Editing a minibinder against an S4 domain-containing protein

The surface this binder covers is a patch of helices and adjoining loops on an S4 domain-containing protein from Coriobacteriales, where nonpolar and aromatic side chains lie among charged ones. All structures and outcomes here are computed, and real binding may differ.

Target: GLTDEPADMYGKLMSIPDTMIGKYYRLASTLSVDEVDKIDAALADGSADPYELKRALAANICDLYHGAGAGEEASAEFTRVHSKREMPEQIDEVSVEVEVGDDGLVYLPRVLVAAGLSSSASQARRDIDGGGVRIDGEALPAKSYNVDPALVKKGAILQVGKRHFARLA

Starting binder, 78 residues: NPNKKLIKYVLGGKEYVIEIDKTQKASLEENIKQLKKAKKYYKKLLKMKKIDKDDYIAKKDVLEMDIGYFKRQIKKLQ

In silico complex, binder last:
């Protein structure tokens, strides 16, 4: 059935309505009544992100029913599939001269500007620090200005925000 | 007793330790049978409007996860 595989179980749990998150935590997770009560309270007062709680729920239940590590694997697969579905049908290819510095690293803000994804180096740094920059679907930590050249190789997909993509040529 | 062993299983989000004999497969099959009866019972309660739809859906999903778990345990014995 749909719950025979960790990925299917995870996906089903990610599809439950936000209003049912607490119900599933109480019925099927490893959390205590006190812990679930705190989750319910945090959902009610808006201090918790329902999406993140649902992801934690799905991983917890997958680990319980399919064994340690099953939730992490299912979460990674869910993220990979979900990221591909959000990618635009057409991505512009751009040619960028990538300069490797004396330290063996690439100054990413310059690449983002050259690719047309940021209006200036200052804006690119703000975009990185705000969590809005992804390379091949993975978000960069704040202050990640100098990066491994492998991250900006031919074919890499750079993203700023939800809607601005460029593939490096 | 060499014909009995302790096993751990999951039911409704909780772990249990029980003692079984070497006919573990028959015990797991009986558990599946009881879980399927519980599904029918909750469906009847929904039709009689004794539980709401959200409660039914959540309970049904948990019962299905439990059934799948026991089926996987039986497969490991083969």
């Amino acid at each position: 059935g749909l719950t025979d595989e960790p990925a299917d179980m995870y996906g089903k749990l990610m599809s439950i309505p936000d209003t049912m998150i607490g119900k599933y935590y109480r019925l099927a997770s490893t959390l205590s009544v006190d812990e679930v009560d705190k989750i319910d309270a945090a959902l009610a007062d808006g201090s918790a992100d329902p999406y993140e709680l649902k992801r934690a729920l799905a991983a917890n239940i997958c680990d319980l029913y399919h064994g340690a590590g099953a939730g992490e694997e299912a979460s990674a697969e869910f993220t990979r599939v979900h990221s591909k579905r959000e990618m635009p049908e057409q991505i512009d290819e751009v040619s960028v001269e990538v300069e490797v510095g004396d330290d063996g690293l690439v100054y990413l803000p310059r690449v983002l500007v050259a690719a047309g994804l940021s209006s200036s180096a200052s804006q690119a740094r703000r975009d990185i620090d705000g969590g809005g920059v992804r390379i091949d679907g993975e978000a960069l930590p704040a202050k990640s200005y100098n990066v491994d050249p492998a991250l900006v190789k031919k074919g890499a997909i750079l993203q700023v925000g939800k809607r601005h993509f460029a593939r490096l040529a | 007793n060499p014909n009995k062993k302790l096993i751990k299983y999951v039911l409704g989000g909780k772990e249990y330790v029980i003692e079984i004999d070497k006919t573990q497969k028959a015990s797991l099959e009986e558990n599946i049978k009881q879980l399927k009866k519980a599904k029918k019972y909750y469906k009847k309660l929904l039709k009689m409007k004794k539980i709401d739809k959200d409660d039914y859906i959540a309970k049904k999903d948990v019962l299905e996860m439990d059934i799948g778990y026991f089926k996987r345990q039986i497969k490991k014995l083969q």

The binder initially meets the target through its second helix. Binder Ala58, Val62 and Met65 cover a largely nonpolar stretch that includes target Tyr24, Leu27, Ala28 and Ile61. Binder Asp55 forms a salt bridge with target Lys23, as binder Asp61 and Glu64 do with target Lys12. Every edit below is in the binder, and each mutant is built from and compared with the incumbent, the best design so far.

How do p.Tyr69Pro and p.Arg72Glu together affect the starting binder?

Result: The mutant probably underperforms it by a wide margin, and has no reliable pose. Binder Tyr69 originally rests on target Tyr65, while binder Arg72 hydrogen-bonds to that residue's backbone and touches target His66. Proline can disrupt a helix and glutamate reverses the charge, so either could be responsible.

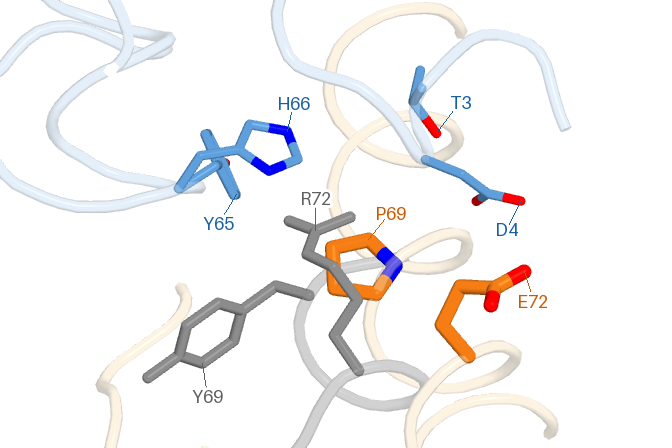
Edits p.Arg72Glu and p.Tyr69Pro near target Asp4, Tyr65 and His66, with old side chains gray, new ones orange and target residues blue. Throughout, dashed lines are the polar contacts of just the one model drawn; the description keeps to bonds found in a majority of the models.

Do p.Ala58Asp and p.Arg72His improve, impair or maintain binding?

Result: They likely impair it severely, leaving the binder's placement uncertain. Aspartate puts a charge where binder Ala58 meets target Tyr24, and histidine may be too short to replace arginine's backbone hydrogen bond. The two effects cannot be separated.

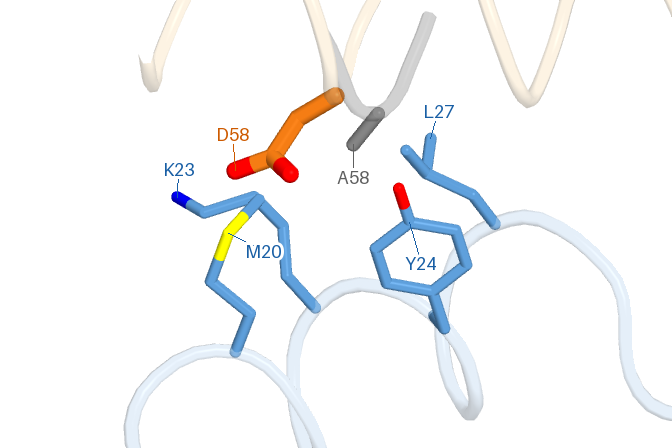
Edit p.Ala58Asp, overlaid on the earlier pose near target Met20, Lys23, Tyr24 and Leu27.

Does the mutant with p.Val62Gly and p.Tyr69Trp bind less well than the incumbent?

Result: Yes, it is predicted to bind far less well. No convincing complex emerges. Glycine removes the side chain covering target Leu27 and Ala28 and tends to loosen helices, while tryptophan may crowd target Tyr65. Either edit could be at fault.

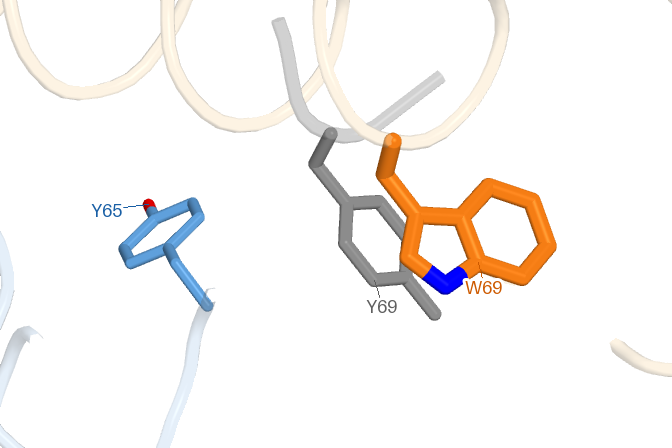
Edit p.Tyr69Trp, overlaid on the earlier pose beside target Tyr65.

How does a mutant carrying p.Glu15Tyr and p.Gly68Ser compare with the incumbent?

Result: It probably matches the incumbent, which is kept, as in any tie. Binder position 15, on a strand, makes no lasting target contact in either form. Binder Gly68 only grazes target Asp4, whereas serine hydrogen-bonds to target Thr3 and Asp4. Binder Lys60 also no longer sits near the like charge of target Lys12. These favorable-looking changes bring no clear gain.

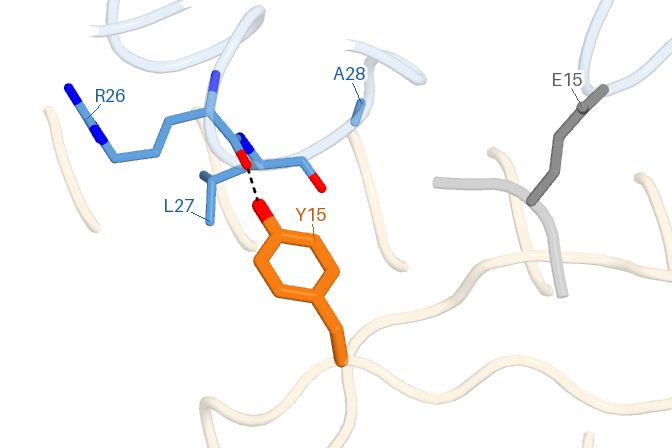
Edit p.Glu15Tyr near target Arg26, Leu27 and Ala28, with the old binder overlaid on the new pose.

Do p.Val10Ile and p.Ile57Leu strengthen, weaken or preserve binding?

Result: They likely weaken it. Binder Ile57 lies against target Met20, but leucine only brushes target Tyr24. That lost packing may explain the decline, which occurs despite a new salt bridge from binder Arg72 to target Asp4. Binder position 10 stays off the interface, though an effect through the fold remains possible.

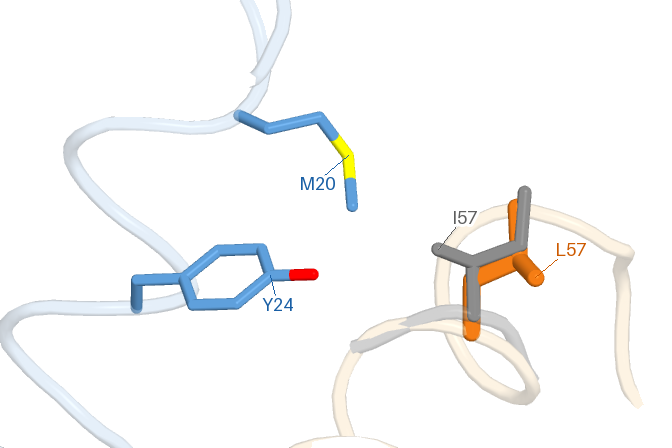
Edit p.Ile57Leu beside target Met20 and Tyr24.

Does p.Val62His bind the target less well than the incumbent?

Result: Yes, much less well in the prediction, with no dependable pose. Binder Val62 sits on target Leu27 and Ala28. A larger, polar ring presumably fits poorly on this hydrophobic spot.

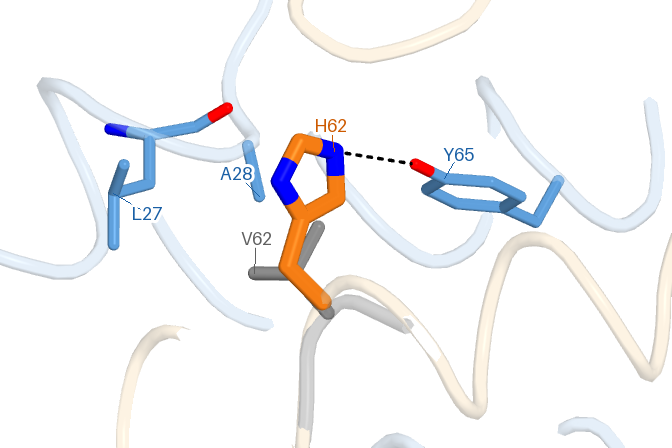
Edit p.Val62His near target Leu27, Ala28 and Tyr65.

How does p.Asp54Arg affect the binder relative to the incumbent?

Result: The mutant probably falls far short, and its position on the target is unresolved. Binder Asp54 lies against target Met20. Arginine adds length and reverses the charge near target Lys23, and either change might be unwelcome.

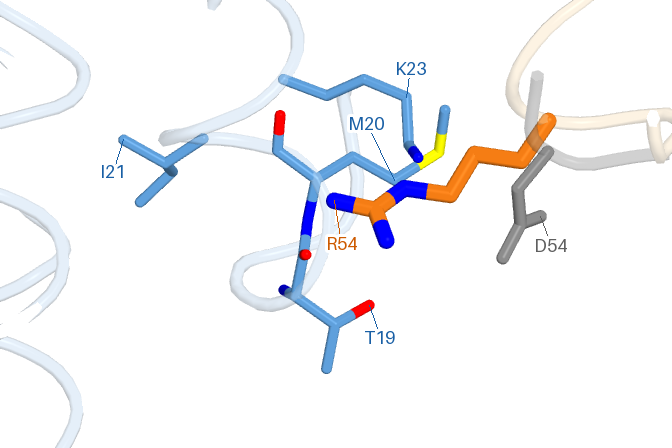
Edit p.Asp54Arg, overlaid on the earlier pose near target Met20 and Lys23.

Is binding improved, impaired or maintained by p.Glu15Asp with p.Val62Ala?

Result: It is likely impaired greatly, and no trustworthy pose remains. Binder Glu15 has no stable target contact, so suspicion falls on alanine being too small to cover target Leu27 and Ala28, although this pair does not prove it.

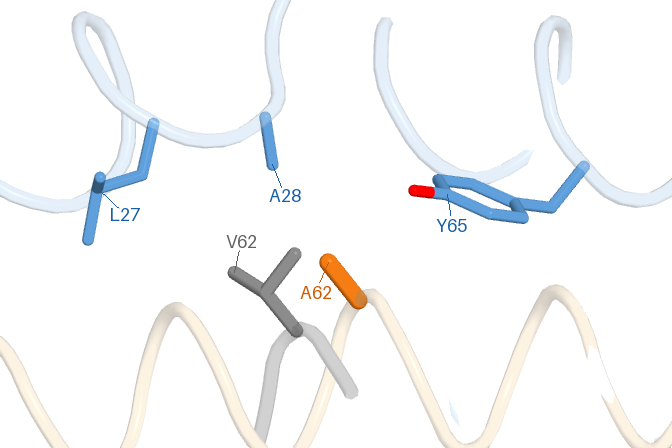
Edit p.Val62Ala, overlaid on the earlier pose near target Leu27, Ala28 and Tyr65.

Does p.Ala58Leu bind less well than the incumbent?

Result: No, it is predicted to bind better, and becomes the incumbent. Alanine reaches only target Tyr24, whereas leucine also lies against target Met20, Lys23 and Leu27. It appears to fill spare room on a mostly nonpolar surface, outweighing the loss of contact between binder Ile57 and target Met20.

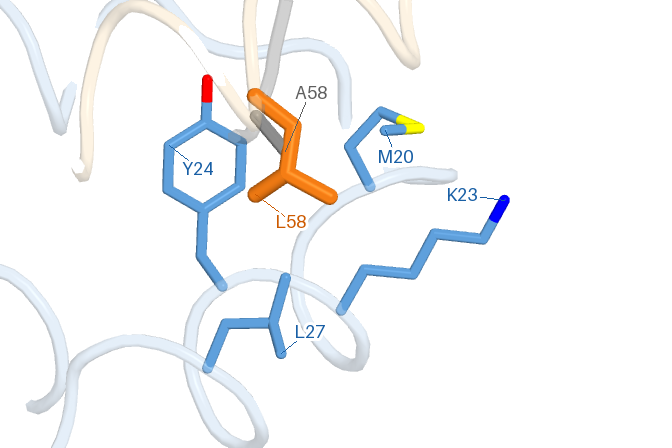
Edit p.Ala58Leu among target Met20, Lys23, Tyr24 and Leu27.

How do p.Pro2Glu and p.Tyr56Phe affect the binder, now carrying Leu58?

Result: The mutant probably performs about as well as the incumbent and is set aside. Neither binder position 2, in a loop, nor 56, in the second helix, engages the target consistently before or after, which fits the neutral outcome.

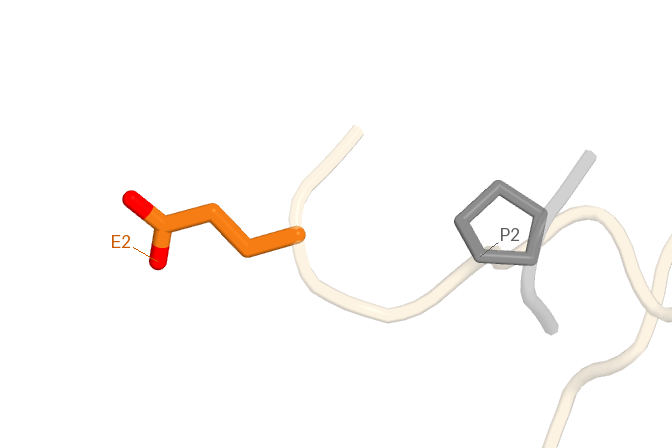
Edit p.Pro2Glu, with the old binder overlaid on the new pose and no target residue near enough to draw.

Does p.Arg72Tyr improve, impair or maintain binding?

Result: It likely impairs binding sharply, with no credible placement of the binder. This lone edit shows that the prediction depends on binder Arg72. Tyrosine lacks its positive charge and flexible reach, and probably cannot reproduce its hydrogen bond to the backbone of target Tyr65.

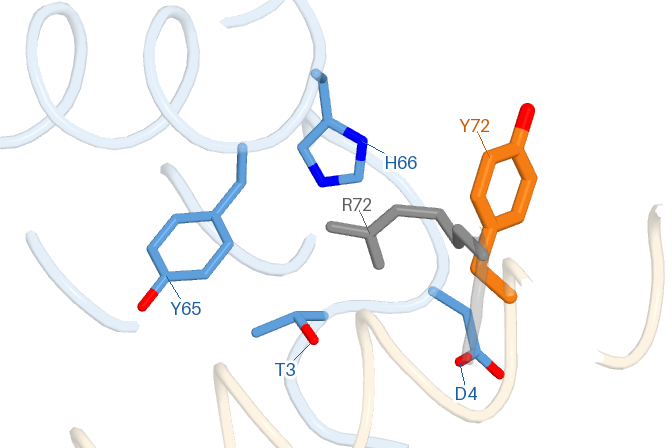
Edit p.Arg72Tyr near target Thr3, Asp4, Tyr65 and His66.

Does p.Pro2Glu alone bind less well than the incumbent?

Result: No, it is expected to bind about as well, and is not adopted. Binder position 2 again stays clear of the target. Elsewhere, binder Lys5 picks up contact with target Leu64 and binder Glu64 pairs with target Lys12, without evident benefit.

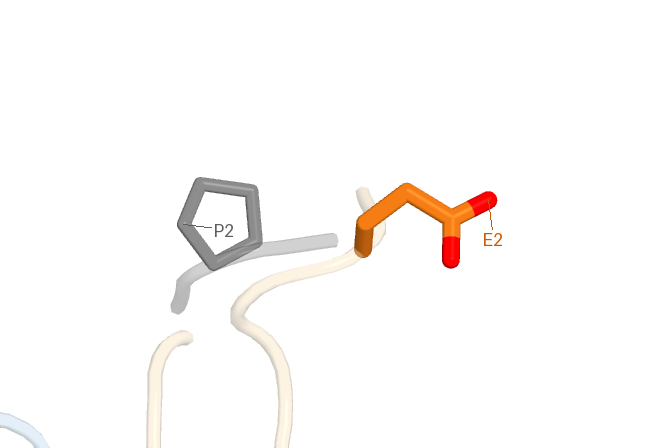
Edit p.Pro2Glu, with the old binder superposed on the new pose and no target residue in drawing range.

How does combining p.Leu58Trp and p.Arg72Glu affect the incumbent?

Result: The mutant probably underperforms it badly and lacks a reliable pose. Tryptophan may overfill the space that leucine occupies by target Tyr24 and Leu27. However, every mutant lacking binder Arg72 has fared poorly, so this one cannot tell us whether tryptophan fits.

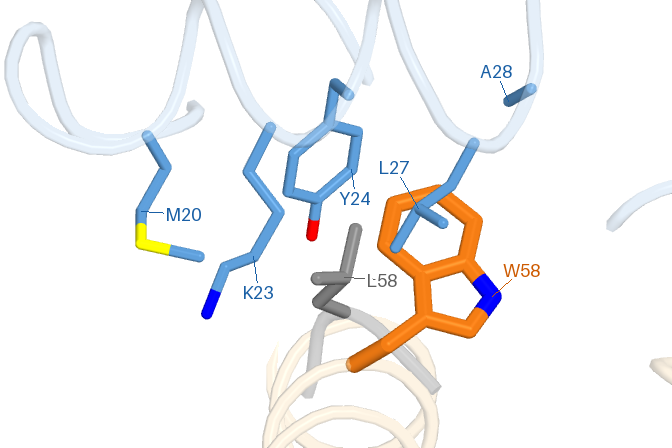
Edit p.Leu58Trp among target Met20, Lys23, Tyr24, Leu27 and Ala28.

Do p.Tyr9Phe and p.Leu58Val raise, lower or maintain affinity?

Result: They likely maintain it, so the incumbent stays. Valine keeps leucine's contacts with target Lys23, Tyr24 and Leu27 but gives up target Met20, which binder Ile57 touches again. Among other adjustments, binder Asp54 meets target Lys23, and binder Asp61 stops packing against target Lys12. Binder position 9 remains outside the interface. A somewhat smaller aliphatic side chain thus seems adequate at 58.

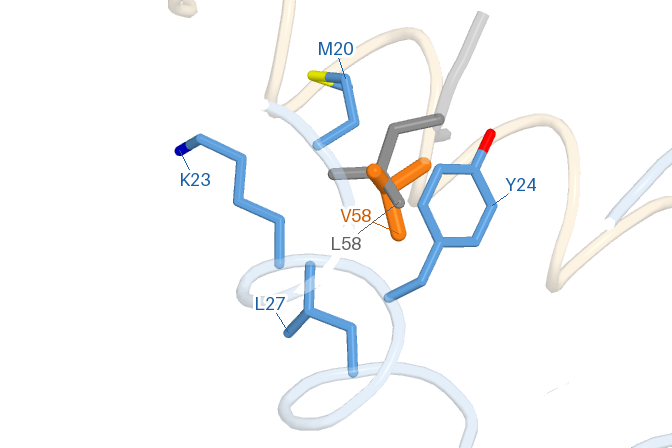
Edit p.Leu58Val beside target Met20, Lys23, Tyr24 and Leu27.

Does p.Asp54Ile bind less well than the incumbent?

Result: Yes, the prediction is far poorer, with no settled pose. A hydrophobic residue might seem suited to target Met20, so the packing contact does not explain this. Since arginine also fares badly at binder position 54, aspartate's negative charge or its compatibility with the local helix may matter.

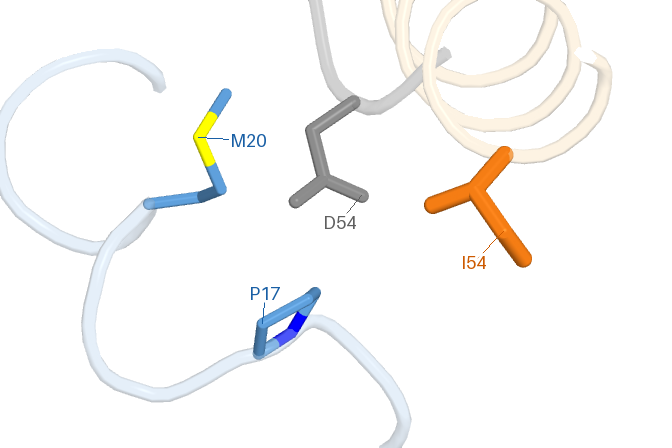
Edit p.Asp54Ile, overlaid on the earlier pose near target Pro17 and Met20.

How does a mutant with p.Ile32Lys and p.Tyr41Leu compare with the incumbent?

Result: It probably outperforms the incumbent by a wide margin, and replaces it. Both positions lie in the binder's first helix and make no persistent target contact before or after. Yet the pose shifts, and binder Lys5 now rests on target Ala28 and Ser29 and hydrogen-bonds to the latter's backbone. Binder Asp55 loses its salt bridge to target Lys23, binder Leu58 leaves target Met20, and binder Lys60 no longer lies near target Lys12. The edits may act indirectly through the binder's fold, and neither can be credited alone.

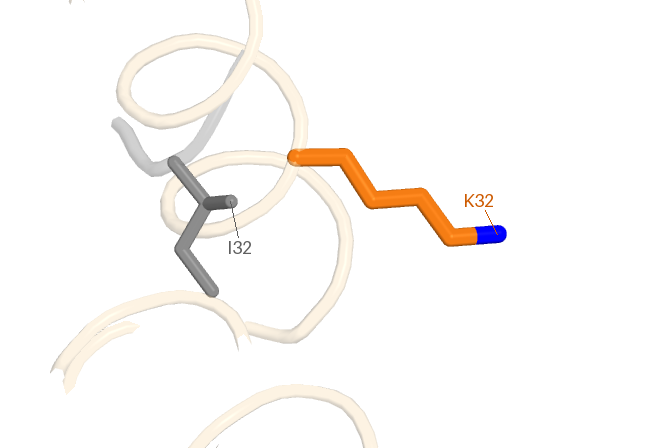
Edit p.Ile32Lys, with the old binder overlaid on the new pose and no target residue close enough to show.

The best design overall carries p.Ile32Lys, p.Tyr41Leu and p.Ala58Leu. It is predicted to bind far better than the starting binder, with a confidently modelled interface.

Final binder: NPNKKLIKYVLGGKEYVIEIDKTQKASLEENKKQLKKAKKLYKKLLKMKKIDKDDYILKKDVLEMDIGYFKRQIKKLQ

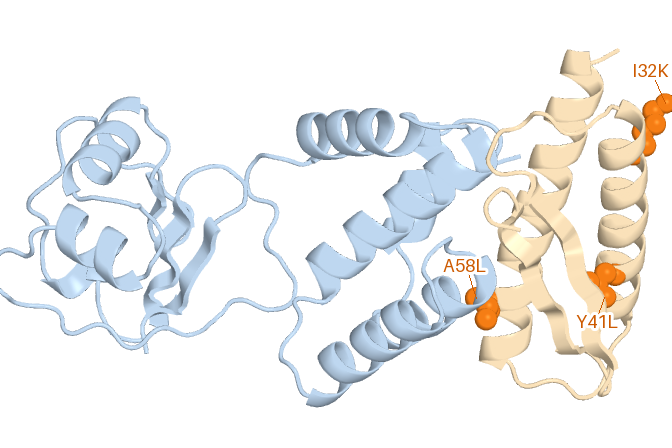
The final complex, with the target pale blue, the binder pale orange and side chains that differ from the start as orange spheres.

The predictions favor a helix with a nonpolar center: leucine or valine at binder position 58 against target Lys23, Tyr24 and Leu27, and valine at 62 over target Leu27 and Ala28. Around it, they favor keeping binder Asp54 by target Met20, and binder Arg72, which in the final model hydrogen-bonds to the backbones of target Thr3 and Tyr65 and forms a salt bridge with target Asp4.

Other modelled contacts are not tested individually. Binder Met65 lies among target Thr3, Met9, Ile61 and Tyr65, and binder Asp66 and Tyr69 also engage that tyrosine. Acidic binder Asp61 and Glu64 pair with target Lys12. On the strands, binder Lys5 bonds to the backbones of target Leu27 and Ser29, while binder Ile7 covers target Leu27 and binder Ile20 covers target Leu64 and Tyr65.

The predictions argue against arginine or isoleucine at binder position 54, histidine at 62 and tyrosine at 72. Less directly, through paired edits, they discourage shrinking 62, other replacements of 72, leucine at 57, aspartate at 58 and proline at 69. They also favor exploring the binder's first helix, where edits away from the interface can reposition it on the target.